# Changing an antibody against a bacterial toxin

The target is a bacterial toxin, or possibly one domain of it.

Target sequence: MSKNKYRISQQAIEDLDNIWIYTLNKWSKEQADRYYDLIITEIEFIADNFMTGKSAEQTRKNYRVTKIKSHLIFYRKMENDIVEIVRVLHQRMDVKKRLK

The site is mostly helical. It offers nonpolar and aromatic side chains, including I13, W20, I21, Y22, L24, Y36 and I40, among the charged D17, K29, D33 and D37. A loop adds Y6 and I8. The binder is an antibody Fv.

Starting design: VH: QVQLVQSGAEVKKPGASVKVSCKASGYTFITLRINWVRQAPRQGLEWMGMIIPNLDIKRYAQKFKDRVTMTRDTSTSTVYMELSSLRSEDTAVYYCARPKKKSHPYLMDYWGQGTLVTVSS VL: DIVMTQTPLSLSVTPGQPASISCRSSESLLVIFGVYSLYWYLHKPGQPPQLLIYLNKFRYSGVPDRFSGSGSGTDFTLKISRVEAEDVGVYYCMQNLKGLATFGGGTKVEIK

Predicted structure:
Amino acid sequence: MSKNKYRISQQAIEDLDNIWIYTLNKWSKEQADRYYDLIITEIEFIADNFMTGKSAEQTRKNYRVTKIKSHLIFYRKMENDIVEIVRVLHQRMDVKKRLK
Amino acid sequence: QVQLVQSGAEVKKPGASVKVSCKASGYTFITLRINWVRQAPRQGLEWMGMIIPNLDIKRYAQKFKDRVTMTRDTSTSTVYMELSSLRSEDTAVYYCARPKKKSHPYLMDYWGQGTLVTVSS
Amino acid sequence: DIVMTQTPLSLSVTPGQPASISCRSSESLLVIFGVYSLYWYLHKPGQPPQLLIYLNKFRYSGVPDRFSGSGSGTDFTLKISRVEAEDVGVYYCMQNLKGLATFGGGTKVEIK
């Protein structure tokens, strides 16, 4: 478990749930489980290593983004240095619309 | 090994509150959600709500939202469901339930043993 | 909240014969094309509920292949191809769309 405090938005929780469901339907339960675990591991890494991703300033002020497989993890630093995972979106989605 | 251990049976009077505990020993993870489901005698299953204890995210069924409070103690891996203003129809077995693995985010595939709460005058 | 309506309320089945349980939701349970947020549970007295089918069509690990789920939109069916004595109990459908779950009223299955 990450040693830094962080949070995952309700929208990001729904994003994660839907990624698992999509991967299950398209590939297999084993791949869905592995991919979900991979994304959670990346989230925990980001929480401890905030500057690892790239600036997402062109999309939304003060956001950072990192890519894992075909998904983008959008995150920011909140007041009190808490990292928030805001969205986990497929790279082909309309990112600007989804971040609102 | 994953276990969900609930507190013991309780007898309460109408108007009182009950607080049932659920300790999740073994494997835990940041997105773990703990659901609460009850069954009154000769009645169906009824979802009451859920908590993601490590994120302090809670969702309550509309029927219970004015009377239910779900809380957590992450240091002991324990969640609590408190139901207030008890009525006789709140007599039920109360279950906590969770996914077995972090990659099963929607599933209630692991259940506590159940806690009987009896509300009588 | 999404209302789940099960029929019938009870079934009395000769061992080895099929059983079919219907579940209807007040709104579509579609998550993505072909995938519905619909679950089937078996609840036996004195035991916690057991998950049988998740996302309408996937059998949970260890569940016999005589159990299957089908349907779409708002209409779903659990089928038991050959009912056995161990299948006695109350069956519930459940939806979990958007993290707010609701159960159907249950269907009691008994052996004749």

Every binding outcome here is predicted from a modeled complex of antibody and toxin, with nothing measured. Antibody residues carry the label heavy or light, and unlabelled residues are the toxin's. Numbering runs sequentially along each chain. Each mutant is built on, and compared with, the best design so far.

## Heavy R33H and heavy L55Y

Q: What happens with histidine at heavy 33 in CDR-H1 and tyrosine at heavy 55 in CDR-H2?

A: The mutant ranks lower, so the starting design stays. Heavy R33 forms a salt bridge with D17, and heavy L55 rests against I8. The mutant cannot be placed reliably, leaving its contacts unknown. A shorter, mostly neutral histidine would probably lose the bridge, but either change could be responsible.

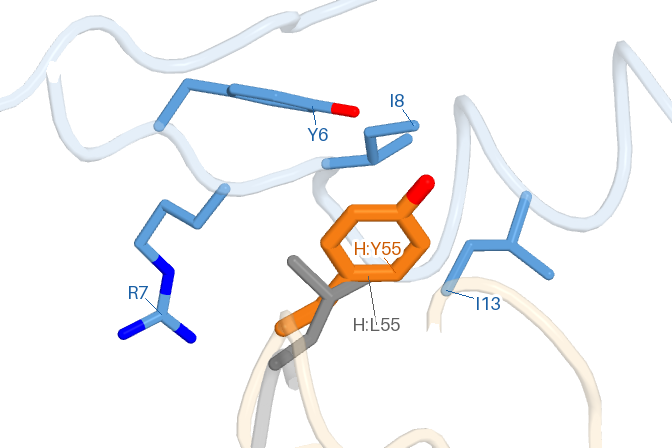
Heavy L55Y near Y6, I8 and I13, with the old side chain gray, the new one orange and toxin residues blue. Only one of the repeated predictions is pictured each time, with dashes for its possible hydrogen bonds; the description keeps to bonds found in a majority of the models.

## Heavy T31I and light F58W

Q: How does the antibody fare with isoleucine at heavy 31 in CDR-H1 and tryptophan at light 58 in CDR-L2?

A: Computed binding goes up, and both changes are kept. Threonine only grazes I8, Y36 and I40, whereas isoleucine packs against I8 and I40. Tryptophan keeps phenylalanine's contact with L24 and reaches N25, while light F33 picks up Y22. Fuller packing plausibly explains the gain, though neither change is tested alone.

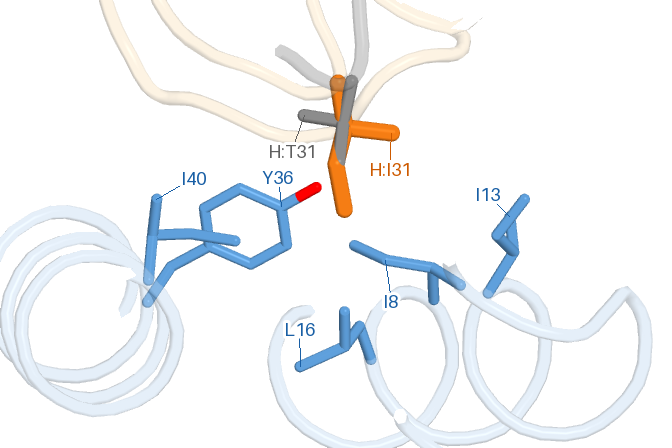
Heavy T31I among I8, I13, Y36 and I40.

## Light Y54F

Q: Does it matter if this framework tyrosine loses its hydroxyl?

A: The mutant ranks about the same, and tyrosine stays. Either ring lies against W20 and L24, and phenylalanine also meets K29. Light L55 shifts from I21 to W20, and heavy K101 no longer sits near the like charge of K29. The hydroxyl appears to contribute little.

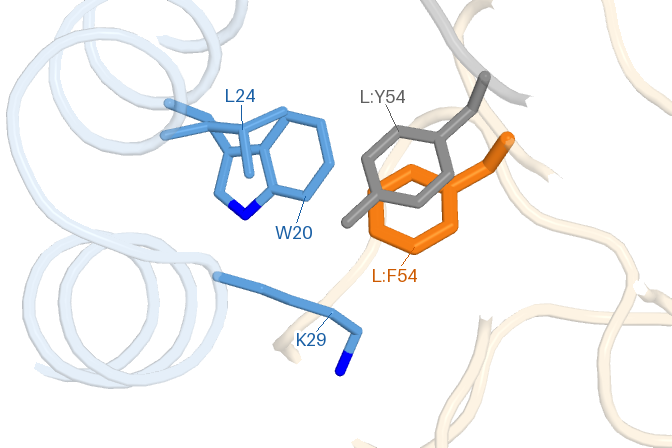
Light Y54F beside W20, L24 and K29.

## Heavy H104S

Q: What follows when a CDR-H3 histidine shrinks to serine?

A: This mutant scores above the best design so far and replaces it. Histidine packs against W20, while serine only brushes W20, K29 and D33. The salt bridge from heavy K102 to D37 disappears, as does light L55's contact with I21. These contacts do not explain the gain, though a small residue may fit more easily.

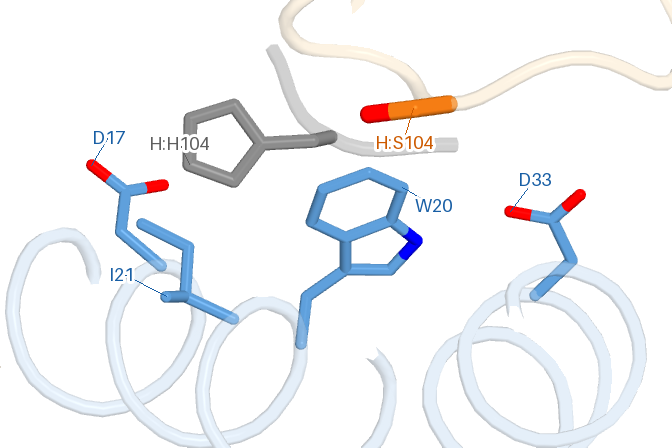
Heavy H104S with D17, W20, I21 and D33.

## Heavy R33V and light L55Q

Q: What about valine at heavy 33 together with glutamine at light 55 in CDR-L2?

A: The pair is expected to hurt badly and is dropped. Beforehand, heavy R33 bridges to D17, and light L55 sits loosely by W20, I21 and L24. Afterward, no trustworthy arrangement emerges. Valine cannot form a salt bridge, and glutamine brings a polar group toward a greasy patch. Both mutants lacking the arginine fall, suggesting that it matters, although neither isolates it.

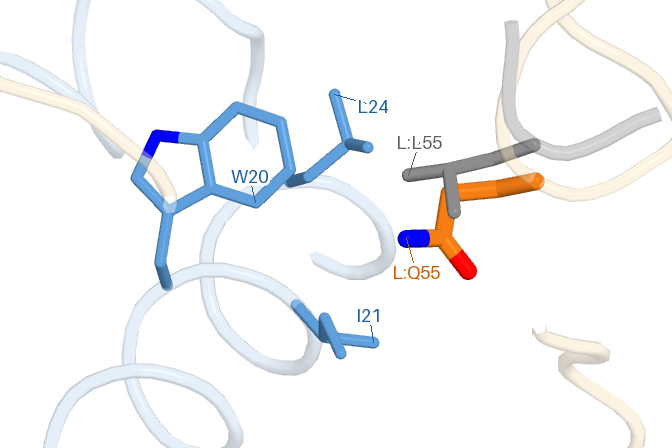
Light L55Q near W20, I21 and L24.

## Heavy I31E

Q: How does glutamate compare with isoleucine at heavy 31?

A: It scores below isoleucine, which stays. Packing against I8 gives way to a hydrogen bond with Y36, and light Y54 gains contact with L24. The new bond probably cannot repay the cost of placing a charge among nonpolar side chains.

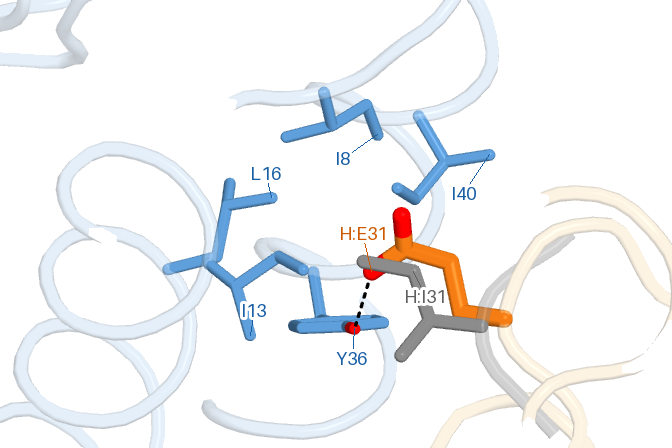
Heavy I31E among I8, L16, Y36 and I40.

## Heavy S103E

Q: What does a negative charge do at heavy 103 in CDR-H3?

A: Computed binding holds roughly steady, so serine remains. Serine skims D33, whereas glutamate packs against D33 and D37 and makes a backbone hydrogen bond to W20. Heavy K102 regains its bridge to D37, but heavy I30 loses I40. Repulsion between glutamate and D37 may offset the added contacts.

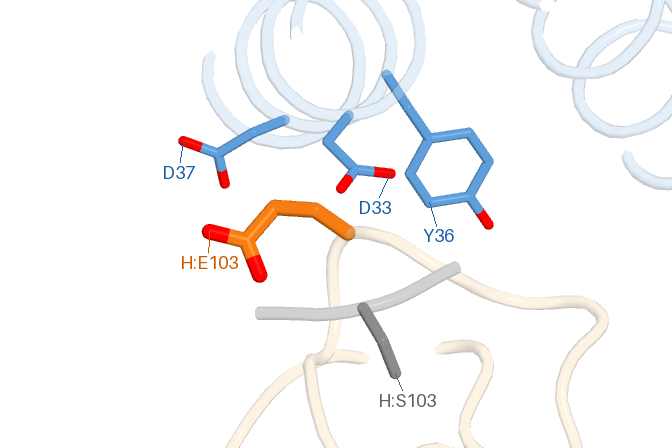
Heavy S103E near D33, Y36 and D37, with the old binder laid onto the new pose.

## Heavy P105F and light L55F

Q: What is the effect of phenylalanine at both heavy 105 in CDR-H3 and light 55?

A: By the model, this mutant is far less likely to bind, and neither change is kept. Heavy P105 sits against W20 and Y36, and its replacement adds D17. Light F55 presses on W20, where leucine makes only glancing contact. The contacts alone do not explain so large a fall. Proline may shape the loop, or the rings may crowd W20.

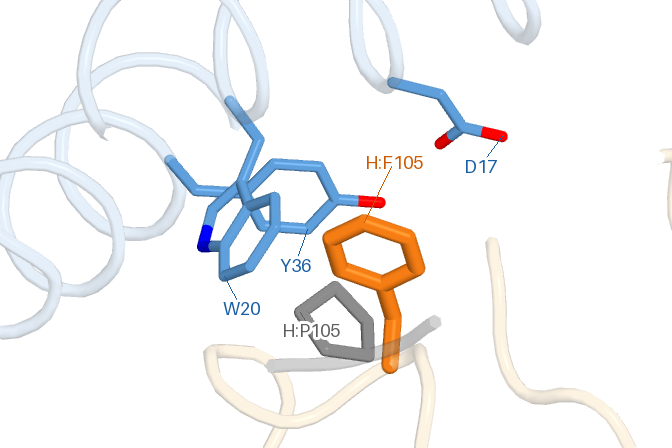
Heavy P105F beside D17, W20 and Y36.

## Heavy S103K

Q: And what does a positive charge do at heavy 103?

A: The ranking hardly moves, and serine again stays. Lysine trades a faint touch on D33 for packing against D37, with no salt bridge. Since serine, glutamate and lysine fare alike, this position seems tolerant of polar side chains.

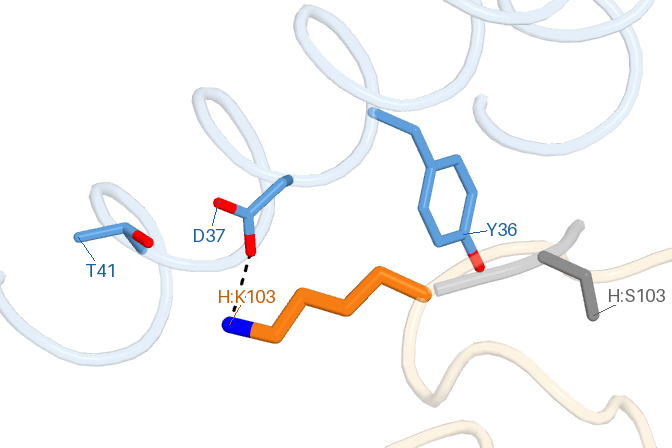
Heavy S103K near Y36, D37 and T41, with the old binder overlaid on the new pose.

## Heavy Y106V

Q: What happens when valine replaces this CDR-H3 tyrosine?

A: The change is expected to help and is carried forward. Valine gives up tyrosine's hydrogen bond to D17, still packs against D17 and W20, and adds I21. Heavy F29 now meets Y36 and I40, and heavy L107 meets W20. The compact side chain may let neighboring residues settle closer to the toxin.

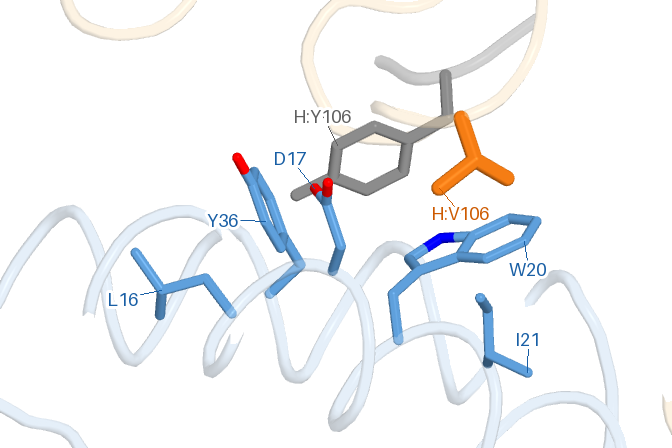
Heavy Y106V with D17, W20, I21 and Y36.

## Heavy S104I

Q: How does isoleucine fare at heavy 104?

A: Computed binding goes down, so serine is retained. In the best design so far, heavy S104 now packs against W20 and hydrogen-bonds to K29 and D33. Isoleucine keeps only W20. Heavy K101 also loses a salt bridge to D33, and heavy F29 leaves Y36 and I40. A bulkier group without a hydroxyl seems ill suited to this charged corner.

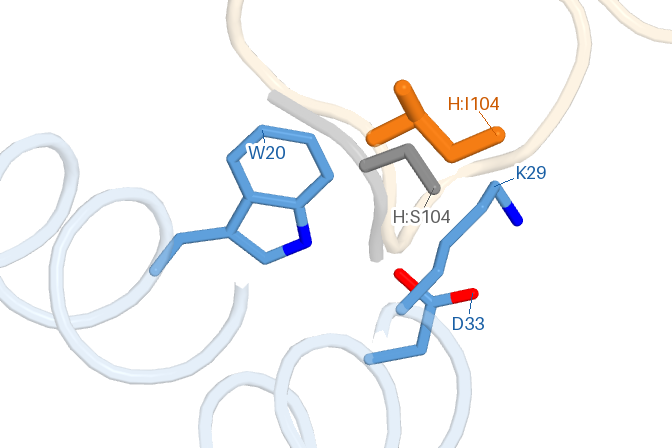
Heavy S104I beside W20, K29 and D33.

## Heavy L55I and heavy S104R

Q: What comes of isoleucine at heavy 55 combined with arginine at heavy 104?

A: Together they rank lower and are set aside. Heavy 55 stays at the fringe of Y6, I8 and I13 either way. Arginine keeps W20 and replaces serine's hydrogen bonds with a salt bridge to D33. However, heavy K101 loses its own bridge to D33, and heavy V106 loses I21. Arginine may displace a useful partner, although the two changes cannot be separated.

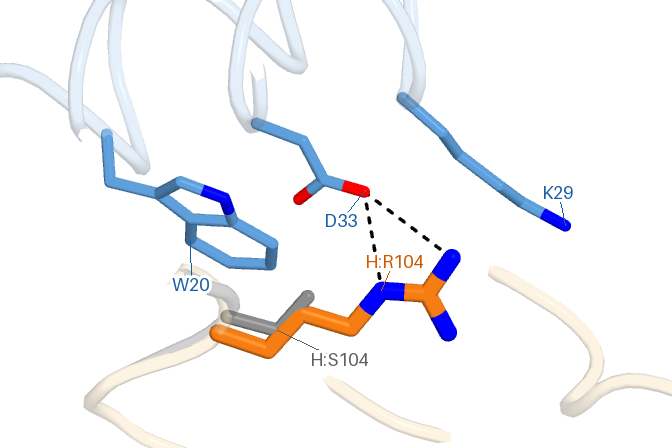
Heavy S104R beside W20, K29 and D33.

## Heavy N54H and heavy L107V

Q: What if heavy 54 in CDR-H2 becomes histidine and heavy 107 in CDR-H3 becomes valine?

A: The mutant scores below the best design so far, which stands. Asparagine just reaches M1, while histidine makes a backbone hydrogen bond to N4. Valine loses leucine's hold on W20. Heavy F29 also loses Y36 and I40, and heavy I31 moves from I8 to L16 and Y36. Lost packing may outweigh the new bond, but either change could contribute.

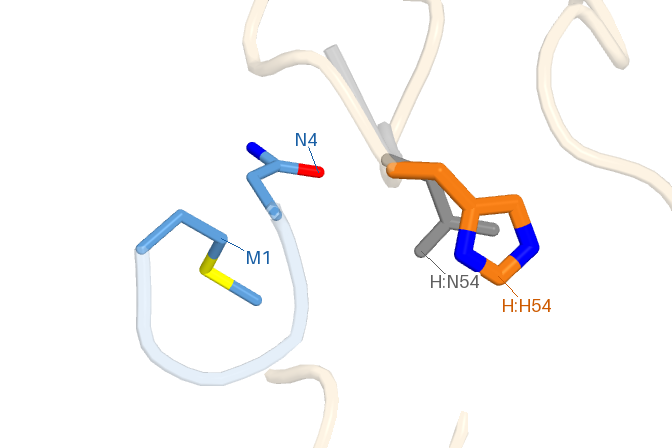
Heavy N54H near M1 and N4.

## Light I32F and light K98R

Q: What do phenylalanine at light 32 in CDR-L1 and arginine at light 98 in CDR-L3 do?

A: Computed binding is essentially unchanged, and neither is adopted. Phenylalanine keeps isoleucine's contacts with I21 and Y22 and adds N25, but light V35 loses I21, perhaps an even trade. Neither residue at light 98 engages the toxin consistently.

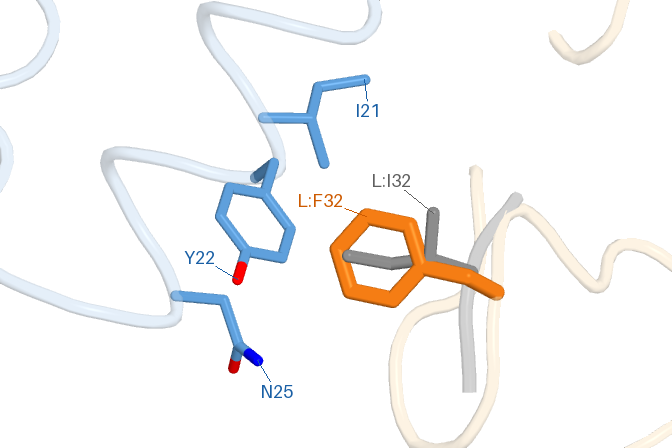
Light I32F with I21, Y22 and N25.

## Heavy I57L

Q: Does the branching of this CDR-H2 side chain matter?

A: The two versions score about level, and isoleucine stays. It lightly touches I8, Q10 and I13, while leucine grazes only Q10 and I13. Such a peripheral position probably has little to gain or lose from a similar side chain.

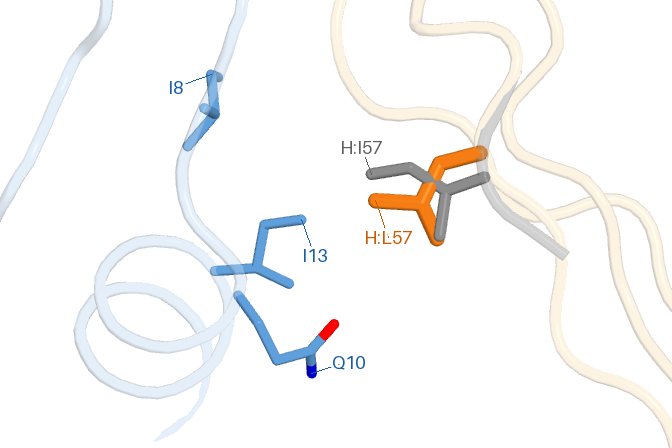
Heavy I57L near I8, Q10 and I13.

## Heavy S104P

Q: How does proline compare with serine at heavy 104?

A: Proline is expected to hurt, so serine remains. Contact with W20 survives, but the hydrogen bonds to K29 and D33 go. So do heavy K101's bridge to D33, heavy S103's backbone bond to W20 and heavy V106's contact with I21, although heavy K102 gains a bridge to D37. Proline lacks a hydroxyl and restricts the backbone, which may disturb the surrounding loop.

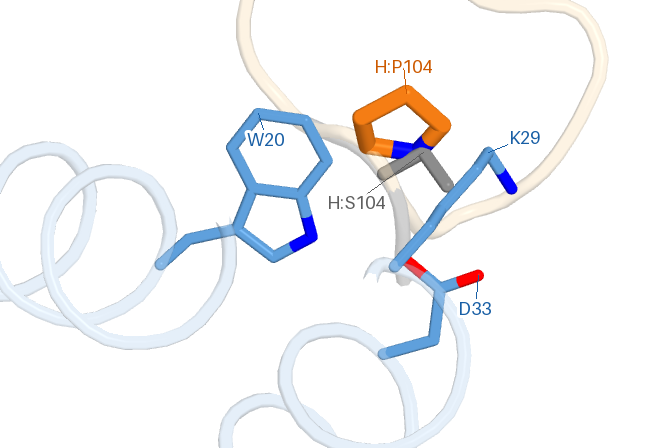
Heavy S104P beside W20, K29 and D33.

## Heavy T31I, H104S and Y106V with light F58W

The best design overall carries these four changes. It ranks far higher than the start, and its interface is predicted with confidence.

Final design: VH: QVQLVQSGAEVKKPGASVKVSCKASGYTFIILRINWVRQAPRQGLEWMGMIIPNLDIKRYAQKFKDRVTMTRDTSTSTVYMELSSLRSEDTAVYYCARPKKKSSPVLMDYWGQGTLVTVSS VL: DIVMTQTPLSLSVTPGQPASISCRSSESLLVIFGVYSLYWYLHKPGQPPQLLIYLNKWRYSGVPDRFSGSGSGTDFTLKISRVEAEDVGVYYCMQNLKGLATFGGGTKVEIK

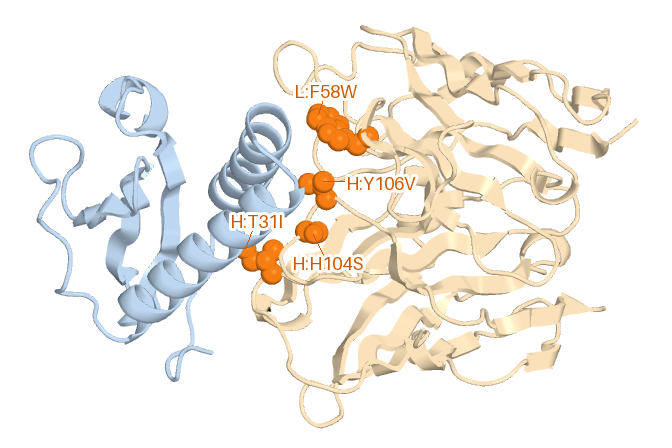
The whole final complex, with the toxin pale blue, the antibody pale orange and side chains that differ from the start as orange spheres.

## What this toxin wants from a binder

The predictions favor a CDR-H3 fitted closely around W20: small, polar serine at heavy 104, compact nonpolar valine at heavy 106 and, judging from paired changes, proline at heavy 105 and leucine at heavy 107. Positive side chains at heavy 33 and heavy 101 pair with D17 and D33.

On either side, the models favor nonpolar packing. Heavy F29, I30 and I31 cover the patch containing I8, Y36 and I40, while light V31, I32, V35, Y54, L55 and W58 cover the stretch from I21 to N25.

The predictions argue against glutamate at heavy 31 and against bulk or proline at heavy 104. Less certainly, they warn against removing heavy R33 or adding large rings around W20. Heavy 103 accepts either charge, and conservative swaps at heavy 57 or light 54 make little difference.